The target was a stress-response A/B barrel domain-containing protein: MLSVRWKAGAAATERGARLMAATEARFGRYRDLPGVAIAALRLRRSWPTLDGAVALSLAAQPLKRTTRSISVWQSEEHLLAFLHSPAHLAIVRRYRGRLSIRSVIWSSGSFNPACARDEAERHLSD

The starting antibody Fv, numbered sequentially along each chain, was: VH: EVQLVESGGGLVQPGGSLRLSCAASGFKLRHYAMSWVRQAPGKGLEWVSVIGFDGSTHYADSVKGRFTISRHNSKNTLYLQMNSLRAEDTAVYYCARRQFYGIVWGQGTTVTVSS VL: DIVMTQSPSFLSASVGDRVTITCRASQGPKNIYVAWYQQKPGKAPKLLIYATDILESGVPSRFSGSGSGTEFTLTISSLQPEDFATYYCQQHYSSRSWTFGQGTKLEIK

Computed backbone of the complex, before any changes:
């Protein structure tokens, strides 16, 4: 699995419970993977200024034609605002019908980057 | 193959009680907000109740104090306890899962409140 | 709660017609987005459009959505026999409640 370092969001130093969201996208064709990866990396650059965002992890398994994201939020409302943002919806519109998506959400008392990827794997494998 | 299968509907007299169940397969309930939505005969869809993945619950004003939503995570089952039933509670009750962008629906179970 | 009001409540049209259904929200928070559902008799609703204007996978391209603020539309560009059904708009995401329009029944003329 190819991954990048956790990116801190605008709320990285805030205290409190965290909303965790993990998404796995499976591609029918390899040709769509680079475009999605580039789009995801552009979104990642915005994380330090994104309202309510705590952290972001991006990963890919090119041999399995999959990508994963783990996003960490102060609240469900912040996650929903991001999901409806113009930048995120542009990606959704561009790739609709080309990806198989599986998503999970859970709450945690705190964000632990050392454990969060394994935690997401367990929930995605449920 | 995500599925939601409701059960527990039936005929009950006014003032009576019923417990609806919704068995989920293909996903774990604990990762989603889950709702009950009802539809009276010949009428539109009416939201009834929601339980969030954090366990928080919310109710429509028409059912507050009478209905209780709950779930059992190890059984992967959502419940609606309905007490003090009234004729206007007569409806098909759908179990519903919130996705990020939409709702996944069950097949529905029919509740009839009649003397 | 945000009340979603659809118009018309009832619509009679012929195969091949262009039809438009409107949904209005009682309040306009900045981020209201709607979903549109199709329901046939005896069946659960089926998602057509989410996030106001994004077509669900497998839904024919004759369906489209638009709108902003408090007013949203569902359009069927050339009506087909299988499109005669009841249509509902729904507030897309609310942490407290899930509100639906009252429905629009679309019948064959």
């Amino acid at each position: 699995m190819l991954s990048v370092r956790w990116k801190a969001g605008a709320a990285a130093t805030e205290r409190g419970a965290r909303l965790m969201a993990a998404t796995e996208a499976r591609f029918g064709r390899y040709r769509d993977l680079p475009g999605v990866a580039i789009a995801a990396l552009r979104l990642r650059r915005s994380w330090p200024t994104l309202d309510g965002a705590v952290a972001l992890s991006l990963a890919a398994q090119p041999l399995k034609r999959t990508t994963r994201s783990i996003s960490v939020w102060q609240s469900e409302e912040h996650l929903l605002a991001f999901l409806h943002s113009p930048a995120h919806l542009a990606i959704v519109r561009r790739y609709r019908g080309r990806l198989s998506i599986r998503s999970v959400i859970w709450s945690s008392g705190s964000f632990n980057p050392a454990c969060a990827r394994d935690e997401a794997e367990r929930h995605l494998s449920d | 193959e995500v599925q939601l299968v409701e059960s527990g509907g039936g005929l009950v007299q006014p003032g009576g009680s019923l417990r609806l169940s919704c068995a989920a397969s293909g996903f774990k309930l604990r990762h989603y907000a889950m709702s009950w939505v009802r539809q009276a005969p010949g009428k539109g869809l009416e939201w009834v109740s929601v339980i969030g993945f954090d366990g928080s619950t919310h109710y429509a004003d028409s059912v507050k104090g009478r209905f209780t939503i709950s779930r059992h995570n190890s059984k992967n089952t959502l419940y609606l306890q309905m007490n003090s039933l009234r004729a206007e509670d007569t409806a098909v009750y759908y179990c519903a899962r919130r996705q990020f962008y939409g709702i996944v629906w069950g097949q529905g179970t029919t509740v009839t409140v009649s003397s | 709660d945000i009340v979603m009001t659809q118009s018309p409540s009832f619509l009679s049209a012929s195969v091949g017609d262009r039809v438009t259904i409107t949904c209005r929200a009682s309040q306009g928070p900045k981020n209201i987005y709607v979903a549109w559902y199709q329901q046939k008799p005896g069946k659960a609703p089926k998602l057509l459009i989410y996030a106001t204007d994004i077509l669900e996978s497998g839904v024919p391209s004759r369906f489209s959505g638009s709108g902003s603020g408090t007013e949203f539309t569902l359009t069927i560009s050339s009506l087909q026999p299988e499109d005669f059904a009841t249509y509902y708009c729904q507030q897309h995401y609310s942490s407290r409640s899930w509100t639906f329009g009252q429905g629009t029944k679309l019948e064959i003329k």

All structures and binding changes described here were computed from modelled interfaces, and none was measured.

In the first trial, the VH F100Q/VL L55T variant was predicted to perform on par with the starting design, the initial baseline. VH F100, in CDR-H3, lay against target L83, S103 and I105, whereas glutamine reached only L83. VL T55 formed a backbone hydrogen bond to target R96, which the leucine had only grazed. The loss and gain may have offset each other, and neither substitution was kept.

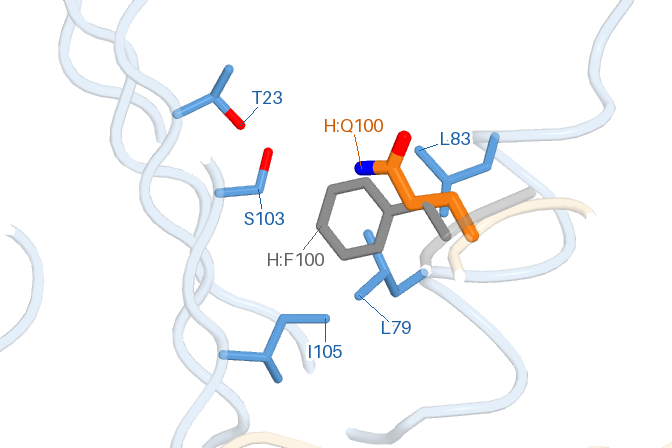
VH F100Q beside target L83, S103 and I105, with the old side chain in gray, the new one in orange and target residues in blue. Only one of the repeated predictions is pictured each time, with dashes for its possible hydrogen bonds; the description keeps to bonds found in a majority of the models.

Versus the baseline, VH F100Y/VL Y93P was modelled as an equally good binder and was not retained. Tyrosine preserved the ring's contacts with target L83, S103 and I105, and its hydroxyl found no partner. VL position 93, in CDR-L3, only brushed target L80 with either residue.

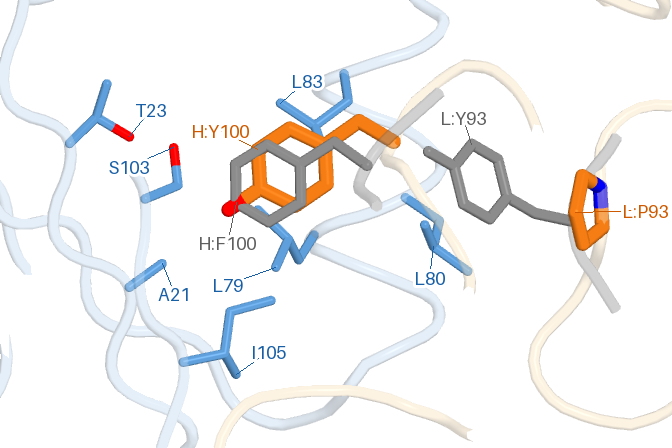
VH F100Y/VL Y93P with target L80, L83, S103 and I105.

For VH F53Y/VL Y33N, the prediction was improved binding. VH Y53, in CDR-H2, rested on target L19, E76 and I105 as phenylalanine had, and VL N33, in CDR-L1, stayed against target H84. The gains lay elsewhere: VL N31 now hydrogen-bonded to the backbone of target A81 and contacted H84, while VL S95 met target E76. The smaller residue at VL 33 may have let the loop settle closer, although neither substitution was tested alone. This variant became the baseline.

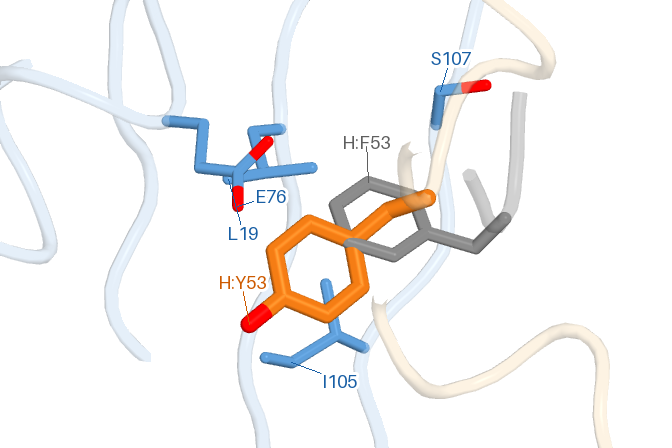
VH F53Y among target L19, E76, I105 and S107.

Predicted binding after VH K28R/VL N31Y appeared unchanged. VH R28 added a salt bridge to the lysine's existing contact with target D126. VL Y31 gave up the hydrogen bond to target A81 but spread across H84, S85 and P86. The added contacts brought no clear net benefit, and the baseline stood.

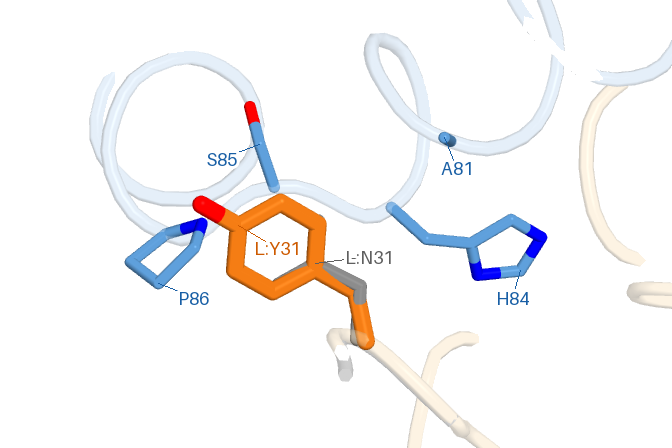
VL N31Y next to target A81, H84, S85 and P86.

Against the target, VH R30P/R98Q was predicted to perform worse than the baseline and was discarded. In this baseline, VH R30 only grazed target I105, as did the proline, and VH R98 had a marginal contact with target L80 that glutamine lacked. Elsewhere, VL N33 lost target H84, VH F100 gained a backbone hydrogen bond to it, and VL S95 switched its hydrogen bond from target E77 to E76. These shifts suggested an indirect effect on loop shape.

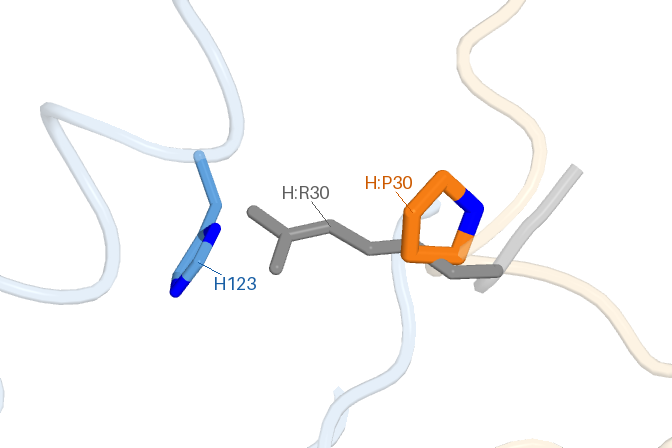
VH R30P shown with target H123.

Compared with the baseline, VH R98I/VL I54Q was modelled as a far weaker binder and was dropped. VH I98 made no stable target contact, and VL Q54, in CDR-L2, barely reached target R93, against which isoleucine had packed. VL S95 again moved its hydrogen bonding from target E77 to E76. Lost nonpolar packing and the removal of a charge at the base of CDR-H3 could both have contributed.

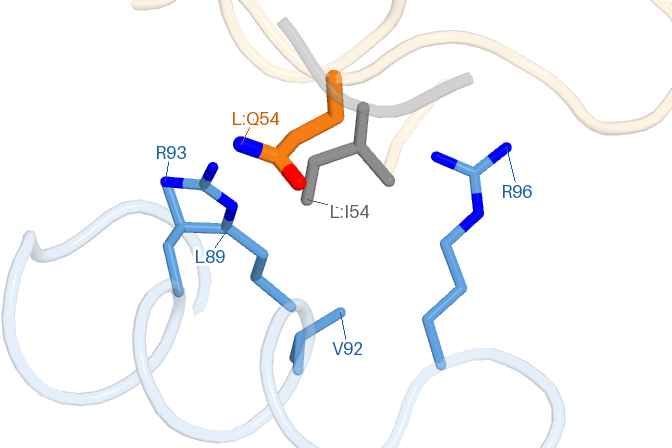
VL I54Q near target L89, V92, R93 and R96.

The computed result for VH F100W/VL I54Y was poorer binding. VH W100 kept the phenylalanine's contacts and added a backbone hydrogen bond to target H84. VL Y54 extended the packing from target R93 to L89 and hydrogen-bonded to both, while VH Y101 lost target V92. The contacts, mostly gains, did not explain the decline, though the larger rings may have crowded the site. Neither was kept.

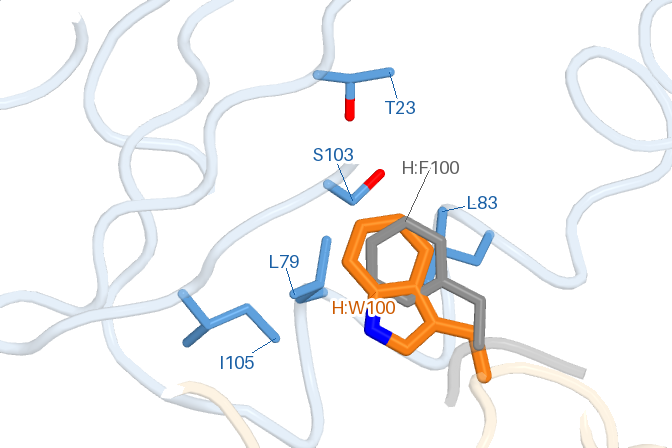
VH F100W with target T23, L79, L83, S103 and I105.

Modelled binding after VH Y53R/VL L55T appeared reduced, leaving the baseline in place. VH R53 retained target L19, formed a salt bridge with E76 and hydrogen-bonded to S107, but left I105. VL T55 lost the leucine's faint contact with target R96. Among other shifts, VH H31 gained target W106 but lost V104 and its hydrogen bond to the I105 backbone, and VH Y101 lost target V92. The new polar pairs apparently did not repay this rearrangement.

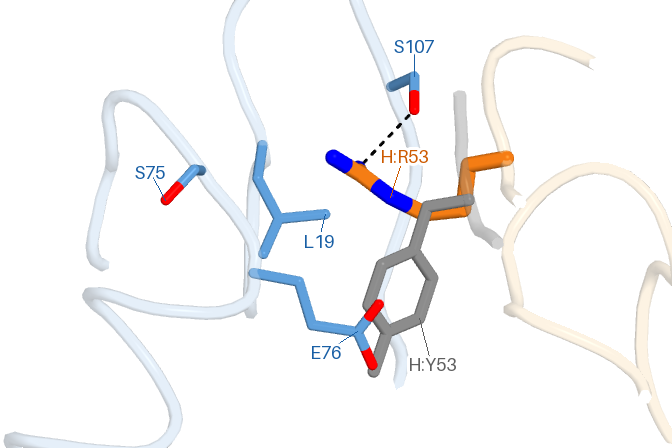
VH Y53R near target L19, E76 and S107, with the old binder superposed on the new pose.

The VH Y101H/VL N33D variant was expected to perform worse against the target than the baseline. VH Y101 had nestled among target L83, H84, L89 and V92, hydrogen-bonding to H88 and the L83 backbone; the shorter histidine scarcely reached any of them. VL D33 stayed against target H84 and added a hydrogen bond. Loss of the tyrosine's combined packing and hydrogen bonding was the likelier cause, and the pair was rejected.

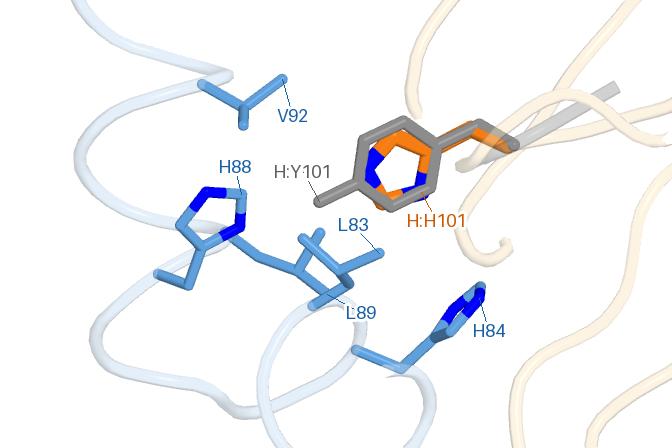
VH Y101H among target L83, H84, H88, L89 and V92.

Versus the baseline, VL N31Y/Y93P was predicted to be the stronger binder. VL Y31 replaced the asparagine's hydrogen bond with broad ring packing over target A81, H84, S85 and P86, while VL P93, like the tyrosine, only skimmed target L80. VH Y53 also gained target W106 and S107, and VL I54 gained target R96. Each substitution had earlier appeared in a neutral pair, so the benefit may have depended on context. Both entered the baseline.

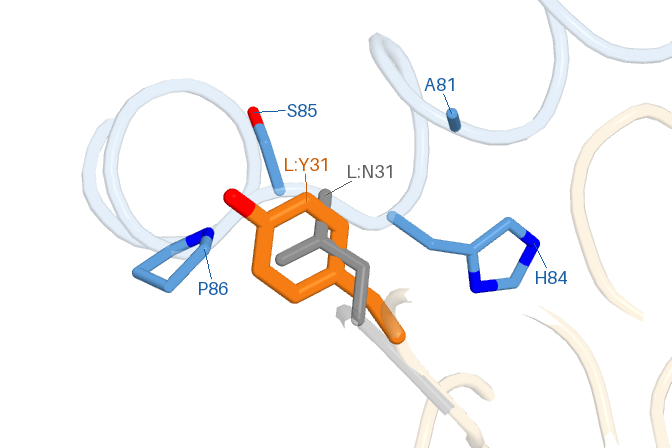
VL N31Y alongside target A81, H84, S85 and P86.

For VH K28R/VL I54L, the model left binding essentially unaffected. VH R28 again added a salt bridge to target D126, and VL L54 covered target R93 and R96 as isoleucine had. VH Y53 lost target S107. A charge pair at the end of the target chain may be too exposed to water to contribute much. The baseline was retained.

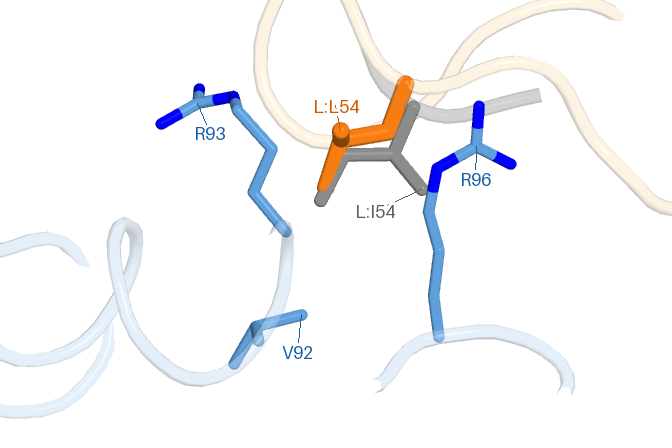
VL I54L beside target V92, R93 and R96.

Computed binding after VL N33V/D53E seemed unchanged, and neither substitution was adopted. VL V33 exchanged a hydrogen bond to target H84 for nonpolar contact with it. VL E53 preserved the salt bridge to target R93 and added packing with its longer side chain. Either acid therefore appeared able to pair with this arginine.

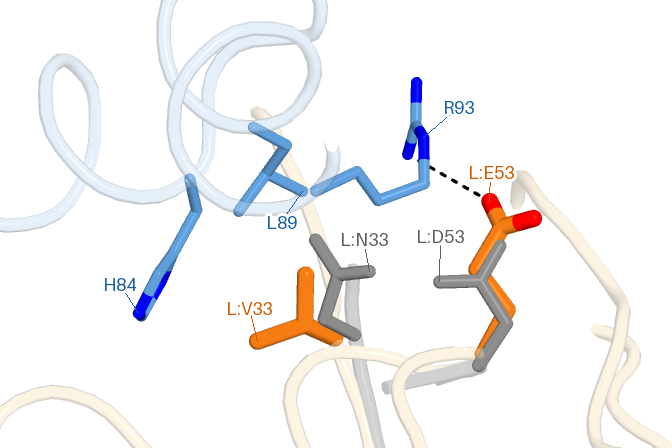
VL N33V/D53E with target H84, L89 and R93.

Against the target, VH F100Y/VL Y31W was predicted to match the baseline and was set aside. VH Y100 again reproduced the phenylalanine's contacts. VL W31 covered target H84, S85 and P86 but not A81, suggesting that this surface accepted another aromatic ring without rewarding extra size.

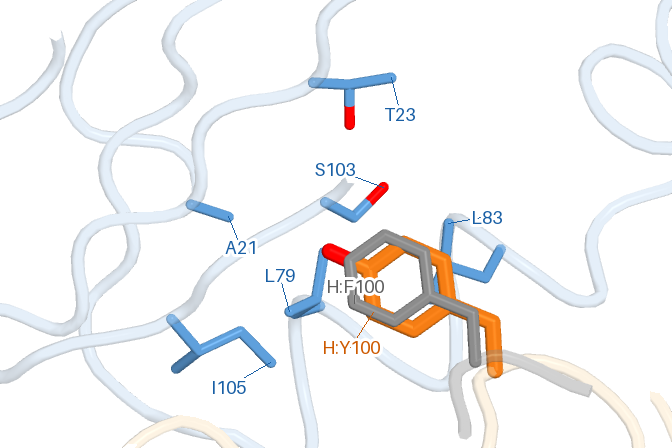
VH F100Y near target T23, L79, L83, S103 and I105.

Relative to the baseline, VH R30K/VL I54M was modelled as a comparable binder. VH R30 formed a salt bridge with target D126 in this baseline, and lysine maintained it. The flexible VL M54 reached target L89 and V92 as well as R93 and R96, but VL A51 lost target L89, so packing may have been mostly redistributed. The baseline did not change.

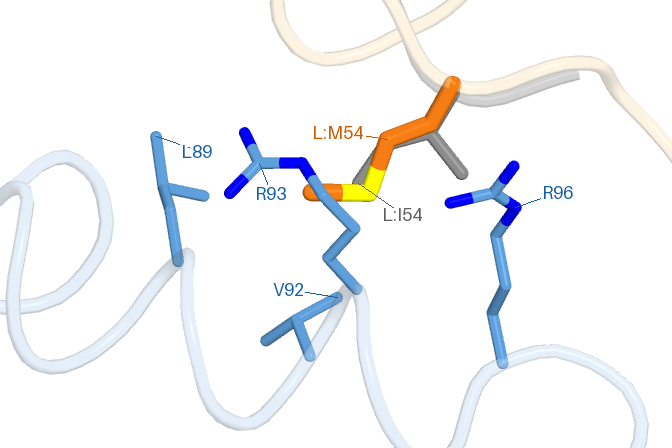
VL I54M among target L89, V92, R93 and R96.

The prediction for VH Y53F/VL Y31R was poorer binding, and the pair was not kept. VH F53 held target L19, I105 and S107 and exchanged W106 for E76. Of the tyrosine's patch, VL R31 retained only target P86, and VL N33 lost its hydrogen bond to target H84. The larger disruption was thus in CDR-L1, where arginine probably substituted poorly for a flat ring.

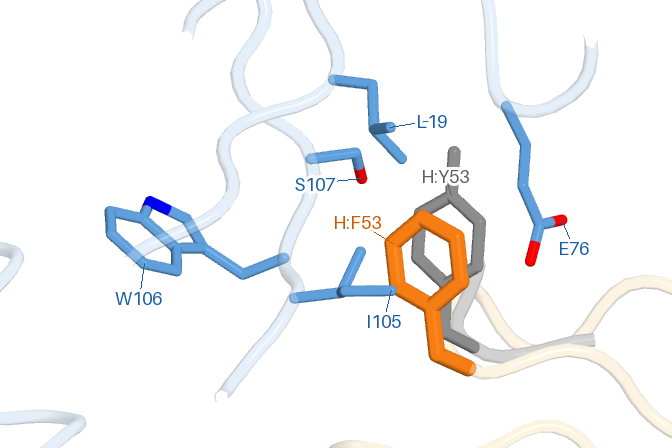
VH Y53F with target L19, E76, I105, W106 and S107.

Predicted binding after VH H31T/VL Y31N appeared reduced. VH H31, in CDR-H1, had contacted target V104 and H123 and hydrogen-bonded to D126 and the I105 backbone, whereas threonine merely brushed I105. VL N31 had no lasting contact with the patch that tyrosine had covered. VH K28 also lost target D126, and VL N33 its bond to target H84. Either loop could have accounted for the decline, and both substitutions were discarded.

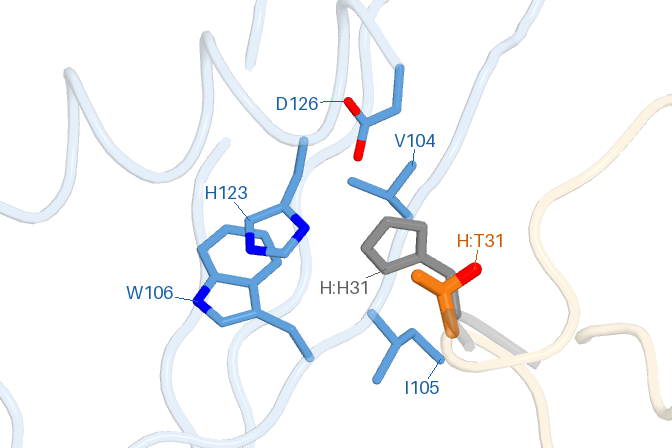
VH H31T near target V104, I105, H123 and D126.

The VH F100M/VL N33D variant was computed to perform worse than the baseline and was not adopted. VH M100 kept target L83 but lost S103 and I105, while VL D33 maintained the hydrogen bond to target H84 and packed against it. VH Y53 traded target W106 and S107 for a hydrogen bond to E76. Glutamine at VH 100 had shed the same contacts in a neutral pair, and both variants carrying VL D33 fared worse, so the missing ring could not be assigned sole responsibility.

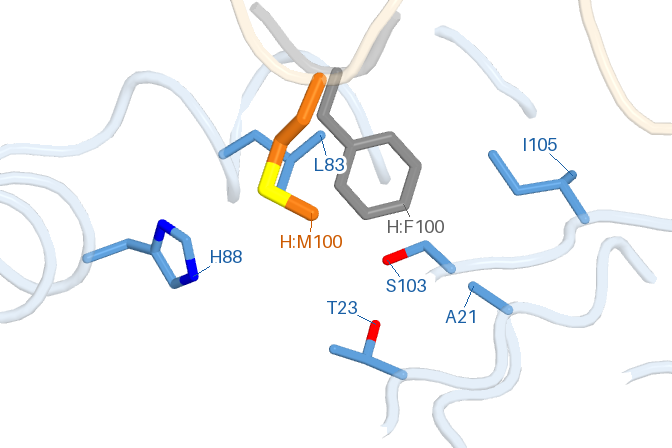
VH F100M beside target L83, H88, S103 and I105.

The best design carried VH F53Y and VL N31Y/Y33N/Y93P, had a confidently modelled interface, and was predicted to bind far better than the starting Fv: VH: EVQLVESGGGLVQPGGSLRLSCAASGFKLRHYAMSWVRQAPGKGLEWVSVIGYDGSTHYADSVKGRFTISRHNSKNTLYLQMNSLRAEDTAVYYCARRQFYGIVWGQGTTVTVSS VL: DIVMTQSPSFLSASVGDRVTITCRASQGPKYINVAWYQQKPGKAPKLLIYATDILESGVPSRFSGSGSGTEFTLTISSLQPEDFATYYCQQHPSSRSWTFGQGTKLEIK

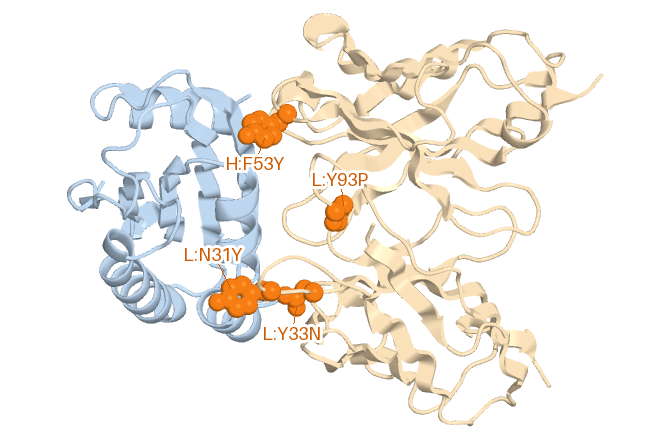
The final complex, with the target in pale blue, the binder in pale orange and side chains that differ from the start as orange spheres.

Overall, the predictions favored aromatic coverage of the target's helical surface and adjoining strands. On the helical side, this meant tyrosine at VH 101 against target L83, H84, H88, L89 and V92, tyrosine or tryptophan at VL 31 over target H84 to P86, and a small neutral residue, asparagine or valine, at VL 33. Along the strands, it meant histidine at VH 31 bonding to the target I105 backbone, tyrosine at VH 53, and phenylalanine or tyrosine at VH 100, although glutamine was tolerated there in one pair. At the edges, the favored designs had an acid at VL 53 for target R93, an aliphatic side chain or methionine at VL 54, and lysine or arginine at VH 28 and 30 near target D126. They also kept VH R98, which paired with target E76 in the final complex.

The choices to avoid, each inferred from paired substitutions, were replacing VH R98, shortening VH Y101 or VH H31, and introducing arginine at VH 53 or VL 31, aspartate at VL 33, proline at VH 30, tryptophan or methionine at VH 100, or glutamine or tyrosine at VL 54. Extra salt bridges and larger rings did not reliably improve predicted binding.